Interface variants of an antibody Fv modelled against a DUF6457 protein

The starting design was an antibody Fv whose three heavy-chain CDR loops rested on a helix, and the loop following it, in a DUF6457 domain-containing protein from Actinomycetes. All structures and effects on binding described here were computed, and none was tested experimentally.

Target sequence: MTVLDDWVTAACAELGLDPGQVPVPAVLDLARDVAHQVLRPGAPVTAYLLGLAVGRGADPAATAARLSELAGTWPVELGGDPHPRSDPDGPVRD

Starting design: VH: QVQLVQSGAEVKKPGASVKVSCKAFGYTFTRHTMHWVRQAPGQGLEWVGWINLPYGFTRYAQKFQGRVTMTRDTSISTAYMELSRLRSDDTAVYYCARGHPYHWRVFGSWGQGTMVTVSS VL: DIQMTQSPSSVSASVGDRVTIACQASQYIDNDLNWYQQRPGKAPQLLIYKASTLQSGVPSRFSGSGSGTDFTLTINSLQPEDFATYYCQQYDKPPFTFGGGTKLEIK

The two are predicted to dock like this:
Amino acid sequence: MTVLDDWVTAACAELGLDPGQVPVPAVLDLARDVAHQVLRPGAPVTAYLLGLAVGRGADPAATAARLSELAGTWPVELGGDPHPRSDPDGPVRD
Amino acid sequence: QVQLVQSGAEVKKPGASVKVSCKAFGYTFTRHTMHWVRQAPGQGLEWVGWINLPYGFTRYAQKFQGRVTMTRDTSISTAYMELSRLRSDDTAVYYCARGHPYHWRVFGSWGQGTMVTVSS
Amino acid sequence: DIQMTQSPSSVSASVGDRVTIACQASQYIDNDLNWYQQRPGKAPQLLIYKASTLQSGVPSRFSGSGSGTDFTLTINSLQPEDFATYYCQQYDKPPFTFGGGTKLEIK
């Protein structure tokens, strides 16, 4: 059990939701992908968009996978985060 | 069942271009990423690039940048790879491969391959 | 670019043998590694992804292990249909480079 698990349980109780149905690892993975490949503020916004889609009946795992794929294929020149994925042993800069 | 059917073998001269097609059956074409991989005769596999089919976003291996263009026509469920300024060392079998629905960087379904021969 | 080094380049073995194939990445790739099987004249087929997860329909005699930079494909109780060439591929970052292949031949 983690502090995050305790928080999710308490937040679900406040909202009347079943914490057993919250796909925490998938949401965190998606948030990380968006933050790294698109821009950091997009992570919480995308997590909310996932929740909206799932609330309308979309499958959580399939929907998270599609959003992660979009984030991972997002053109570097369109992303707001200038953190290129560097290879320490690769070509210099730029 | 997922099936990727590629265009037929091509023989080209150095300096020409080739466009290989990959038609998809048995899945929703516009929900996936398509990868292209080549294999020179008797050699290993080499990743050429991807195209995100819904949006047309592409990424190419640096050695092909400027010579390769990947496109798709969603109305006929077909992806394309065009390679220009062909050289003899571009002789290879070119495969399309679909990214797995849950792991888009994992190539779960492959086309049969298209042999491209570049010779004078 | 992340270079993938496979060893051995070829191996001769008999039906029923246990075979191991090594793959080494030039930098840390976590467990973002695929294994493919390619039979002569055929397209590659996915065996394993995420270093150790068997693709659906792959026999349990295949297994993958490792993380970081060192990975192993193991085939227990080799069958006639397993004589093929095997490739590892990293998918941590593009270009998604392949190992040079290991040809598994009948002894």

Residues are numbered sequentially along each chain, not by an antibody scheme. Heavy T33 hydrogen-bonded to target E69, and heavy N52 to target T73, which heavy W50 and W104 also flanked. Heavy Y55 lay against target L70, heavy F57 against target W74, P75 and L78, and heavy Y102 against target A61 and A62. Heavy R31 sat near the similarly charged target R66. Each step was made from, and compared with, the best design so far, called the incumbent.

The first step introduced heavy R31->S and F57->W, and the target was predicted to find the Fv an essentially unchanged partner. In a shifted pose, the serine in CDR-H1 removed the positive charge near target R66 but only grazed target E69. The larger ring in CDR-H2 reached target L70 and T73 while giving up L78. Gains and losses may have cancelled, and the starting design remained the incumbent.

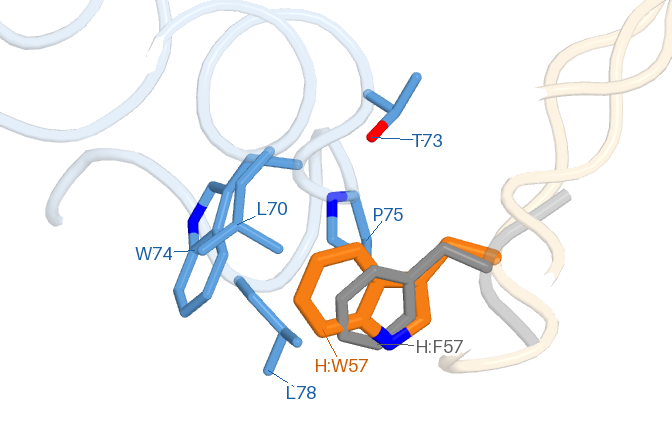
Heavy F57->W is shown with target L70, T73, W74, P75 and L78, with the old side chain gray, the new one orange and the target residues blue. The close-ups each come from a single predicted structure, whose polar contacts are dashed; the discussion ignores those that don't recur across predictions.

With heavy N52->D and Y55->R, the modelled complex seemed far more loosely bound. The original CDR-H2 residues had supplied a hydrogen bond to target T73 and packing against target L70. The variant could not be placed reliably, so its contacts were unknown, but burying two charges against this uncharged patch would plausibly be costly.

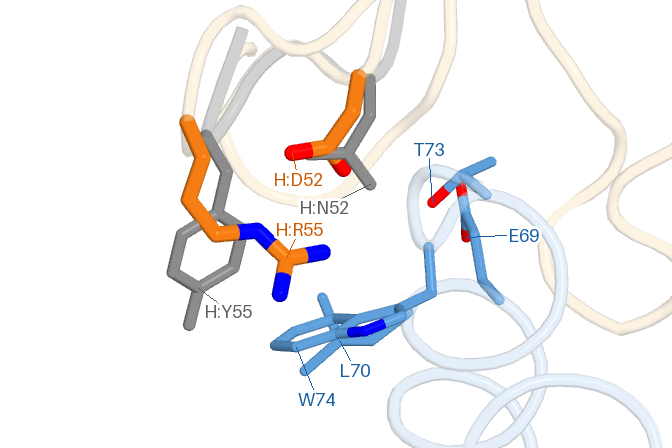
Heavy N52->D and Y55->R are laid onto the incumbent's pose beside target E69, L70, T73 and W74.

Heavy H32->P, in CDR-H1, was predicted to help binding. Histidine and proline alike only brushed target E69, but the pose shifted, and the neighbouring heavy R31 exchanged its unfavourable approach to target R66 for a salt bridge with E69. Proline restricts the backbone and may have held the loop so that the arginine faced the acid. This variant became the incumbent.

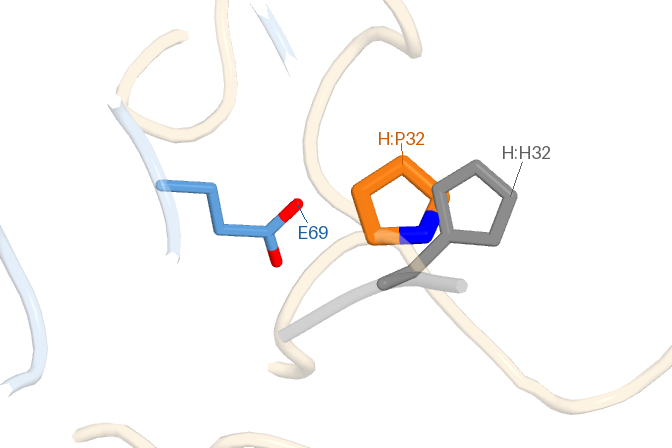
Heavy H32->P is shown beside target E69.

Against the new incumbent, heavy N52->H with F57->L lost heavily on predicted binding. The asparagine had hydrogen-bonded to target T73, and the phenylalanine had covered target T73, W74, P75 and L78. No dependable pose emerged for the variant. Histidine may have fitted the small polar site poorly, and leucine offers less surface than a ring, but the two effects could not be separated.

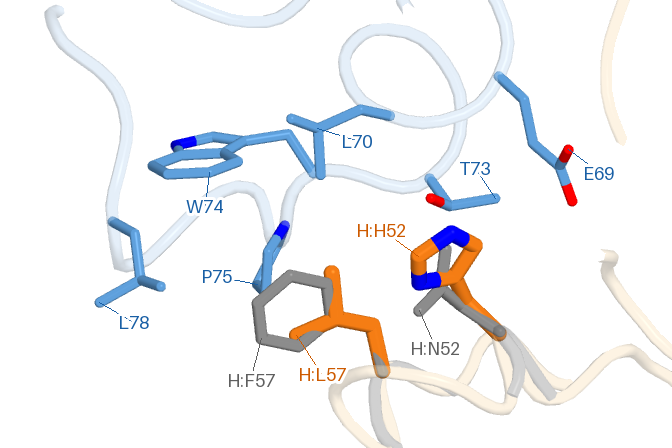
Heavy N52->H and F57->L are laid onto the incumbent's pose near target E69, L70, T73, W74, P75 and L78.

When heavy R31->Y and Y102->Q were introduced, the Fv was expected to be a looser partner. The new tyrosine still lay against target R66 and hydrogen-bonded to it, but the salt bridge to target E69 was gone. In CDR-H3, glutamine gave up the ring's packing on target A61 and A62 for a marginal touch on A65. Either loss could have been responsible.

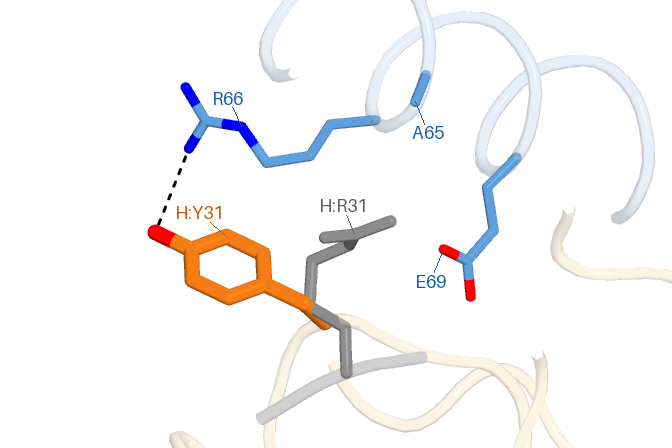
Heavy R31->Y is shown with target A65, R66 and E69.

With heavy F57->W and light Y91->D, the modelled complex seemed more tightly bound. Tryptophan kept all the phenylalanine's partners and added target L70, as suits a broad ring on a largely nonpolar surface. Light position 91, in CDR-L3, made no persistent contact before or after. Elsewhere, light Y28 settled against target S86, and heavy R105 against target R85 despite their like charges. Neither mutation could be credited alone, and both were carried forward.

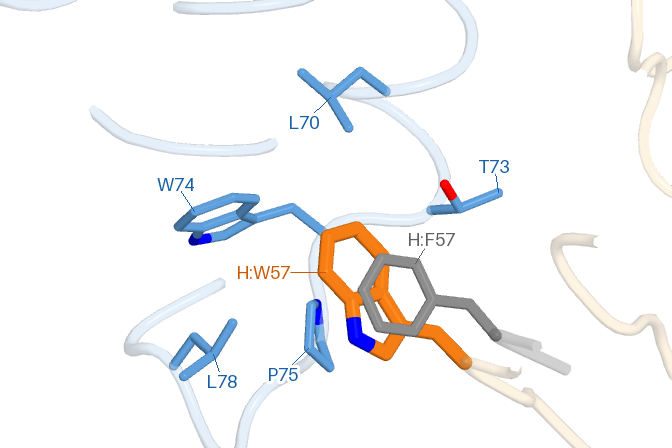
Heavy F57->W is shown among target L70, T73, W74, P75 and L78.

Heavy P32->R, together with the reversion heavy W57->F, was predicted to hurt binding. The smaller ring no longer reached target L70 or L78. The arginine, like the proline, scarcely met target E69, but heavy R31 lost its salt bridge to that residue and again brought its charge near target R66. Relief of the repulsion between heavy R105 and target R85 apparently did not compensate.

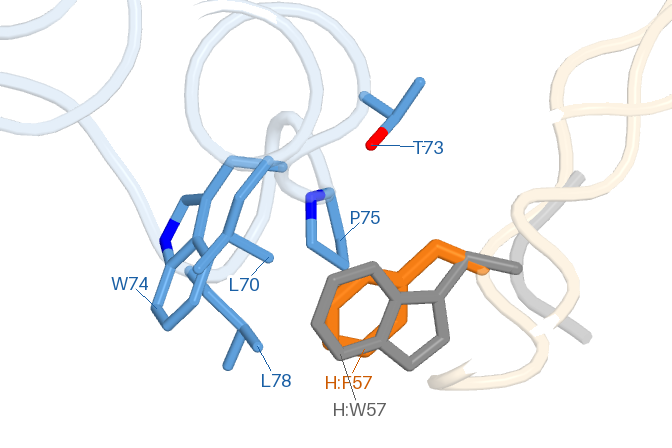
Heavy W57->F is shown with target L70, T73, W74, P75 and L78.

Against the same incumbent, heavy P32->R alone also lost on predicted binding. Its own contact with target E69 stayed marginal, yet heavy R31 again traded its salt bridge for repulsion near target R66, and a salt bridge between light D30 and target R32 disappeared. This mutation was therefore harmful even with heavy W57 retained, probably through its effect on the loop and the pose.

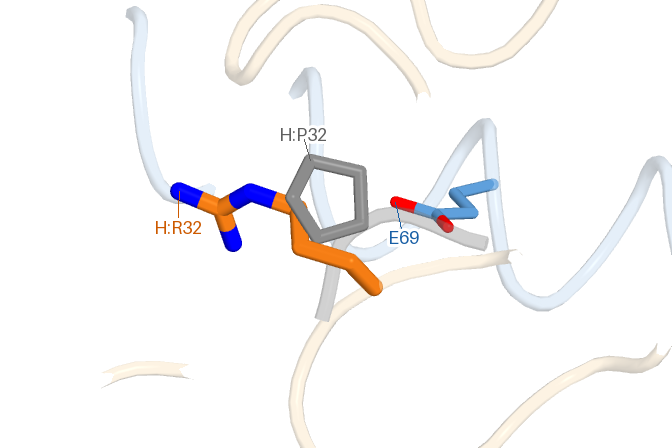
Heavy P32->R is shown beside target E69.

Once heavy R105->H and light D92->S were built in, the target was predicted to find the Fv a far looser partner. The histidine looked benign, replacing the charge conflict with target R85 by a hydrogen bond. The aspartate, however, had hydrogen-bonded to both the backbone and side chain of target S86, whereas serine made only a backbone bond to R85. Light D30 and D32 picked up contacts with target S86, but light Y28 left it and light D30 lost its salt bridge. Removal of the aspartate seemed the likelier cause, although it was not isolated.

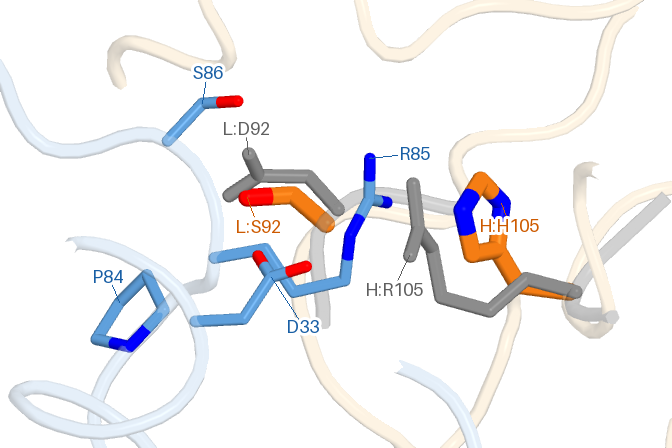
Light D92->S and heavy R105->H are shown with target D33, P84, R85 and S86.

With heavy W50->A and light I29->F, the computed complex seemed much more loosely bound. Alanine could not replace the tryptophan's packing against target T73, and the phenylalanine in CDR-L1 lost the backbone hydrogen bond that isoleucine had made to target S86. Light Y28, D30 and D92 also lost contacts. A new hydrogen bond from heavy R59 to target Q37, and packing of heavy Y102 on target A65, apparently fell well short of offsetting the disruption in both chains.

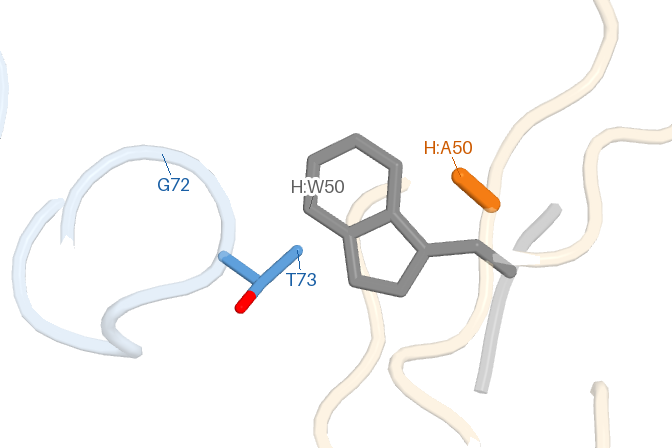
Heavy W50->A is shown with target G72 and T73.

Heavy R31->Y combined with R59->M was expected to hurt binding. Tyrosine rested against target R66 and E69 but could not pair charges with the glutamate, while methionine gave up only a faint contact with target P82. More distant contacts with target R32, R85 and S86 also lapsed. As in the earlier tyrosine variant, packing seemed a poor substitute for the salt bridge.

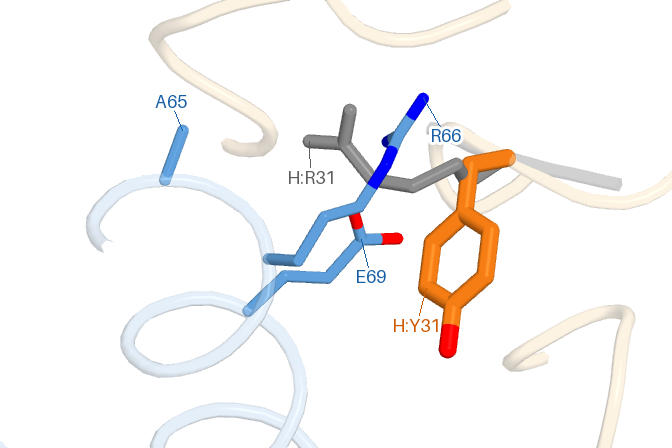
Heavy R31->Y is shown near target A65, R66 and E69.

Set against the incumbent, heavy R31->H with light D32->Y lost on computed binding. Histidine stayed against target R66 without bridging to E69. The tyrosine hydrogen-bonded to target R32 and leaned on S86, but it replaced an aspartate that had been paired with target R85. Each mutation thus removed a salt bridge, which the neutral contacts probably could not repay.

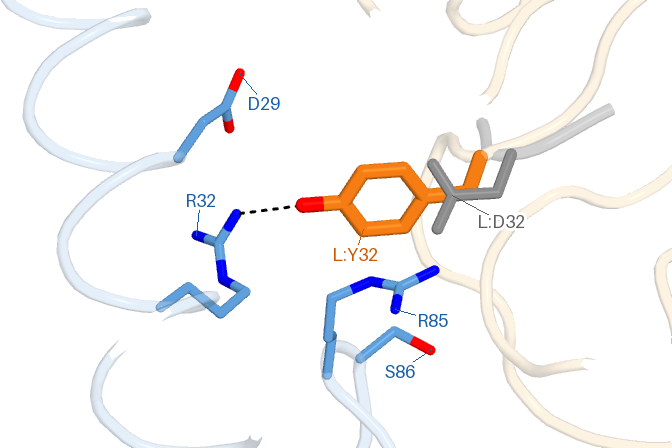
Light D32->Y is shown with target D29, R32, R85 and S86.

When heavy Y55->L and light D32->W were introduced, the prediction was a looser partner for the target. Leucine barely reached target L70, where the tyrosine had packed. Tryptophan covered target R85 and S86 but offered the arginine no countercharge, and light D30 lost its bridge to target R32. This basic patch again appeared to prefer an acid to a ring, although the heavy-chain mutation may have contributed.

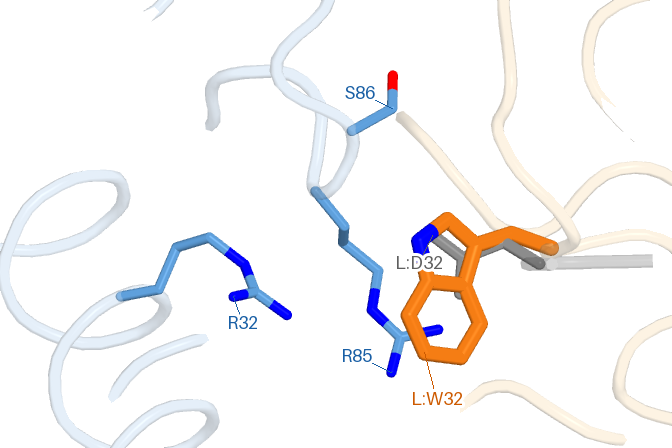
Light D32->W is shown with target R32, R85 and S86.

With heavy P32->Y alone, the modelled complex seemed more loosely bound. Contact with target E69 remained slight, while the charge of heavy R31 came close to target R66 and light D30 parted from target R32. Histidine, arginine and tyrosine at heavy position 32 had all been accompanied by this repulsion, suggesting that proline acted by shaping the loop.

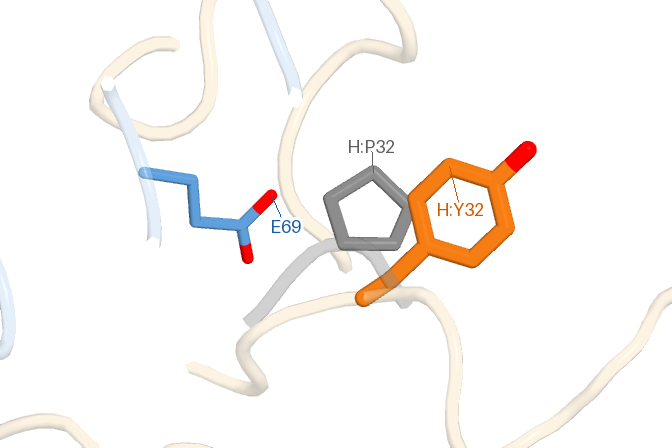
Heavy P32->Y is shown beside target E69.

Light I29->V seemed not to matter for predicted binding. The backbone hydrogen bond to target S86 faded to a glancing contact, so that bond appeared dispensable, at least when a similar branched side chain was kept. The incumbent was retained.

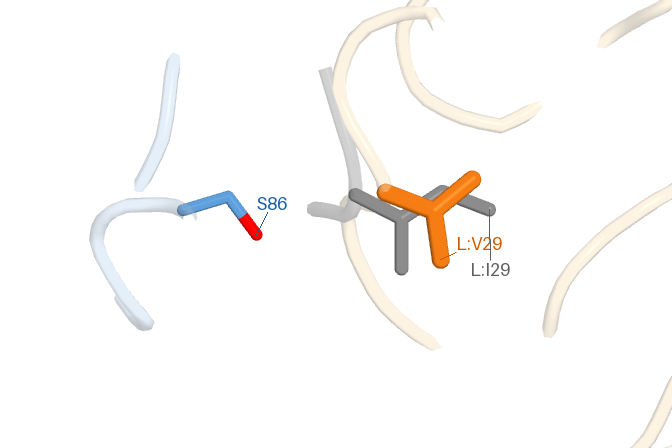
Light I29->V is shown beside target S86.

Against the incumbent, light D91->F with K93->D won on predicted binding. The phenylalanine only skimmed target R85, where its predecessor had made no stable contact, and the new aspartate lay against target P84 as the lysine had. The clearer gains arose elsewhere: heavy R105 formed a salt bridge with target D33, light Q27 met target P88, and light Y28 made a backbone-to-backbone hydrogen bond with that proline. The local contacts did not explain the result, which may have reflected a resettling of nearby loops. Both mutations were kept.

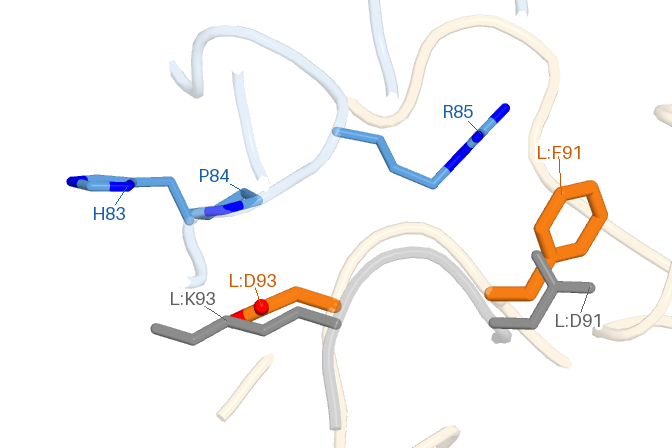
Light D91->F and K93->D are shown with target H83, P84 and R85.

This variant was the best of the series and ranked far above the start in predicted binding. Its net mutations were heavy H32->P and F57->W, and light Y91->F and K93->D.

Final design: VH: QVQLVQSGAEVKKPGASVKVSCKAFGYTFTRPTMHWVRQAPGQGLEWVGWINLPYGWTRYAQKFQGRVTMTRDTSISTAYMELSRLRSDDTAVYYCARGHPYHWRVFGSWGQGTMVTVSS VL: DIQMTQSPSSVSASVGDRVTIACQASQYIDNDLNWYQQRPGKAPQLLIYKASTLQSGVPSRFSGSGSGTDFTLTINSLQPEDFATYYCQQFDDPPFTFGGGTKLEIK

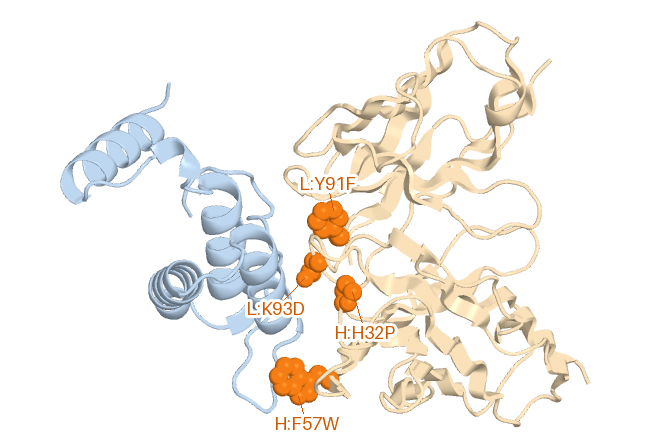
The whole final complex is shown with the target pale blue, the binder pale orange and the side chains that differ from the start as orange spheres.

Overall, the predictions favoured a binder that met two surfaces with different chemistry. Along the target helix, they favoured arginine at heavy 31 and threonine at heavy 33 to engage target E69, with proline between them. They also favoured a small neutral hydrogen-bonding residue, asparagine, at heavy 52 for target T73, surrounded by tryptophans at heavy 50, 57 and 104, with tyrosine at heavy 102 covering target A61 and A62. Around target R32, R85 and S86, they favoured aspartates at light 30, 32 and 92, supported by heavy R105 opposite target D33 and light Y28 along the target loop. Light F91 and D93 were favoured as a pair.

The clearest change to avoid was replacing heavy P32, which lowered predicted binding on its own. Paired mutations further argued against charging the heavy 52 and 55 site, shrinking the aromatic side chains on the helix, and exchanging heavy R31, light D32 or light D92 for neutral residues.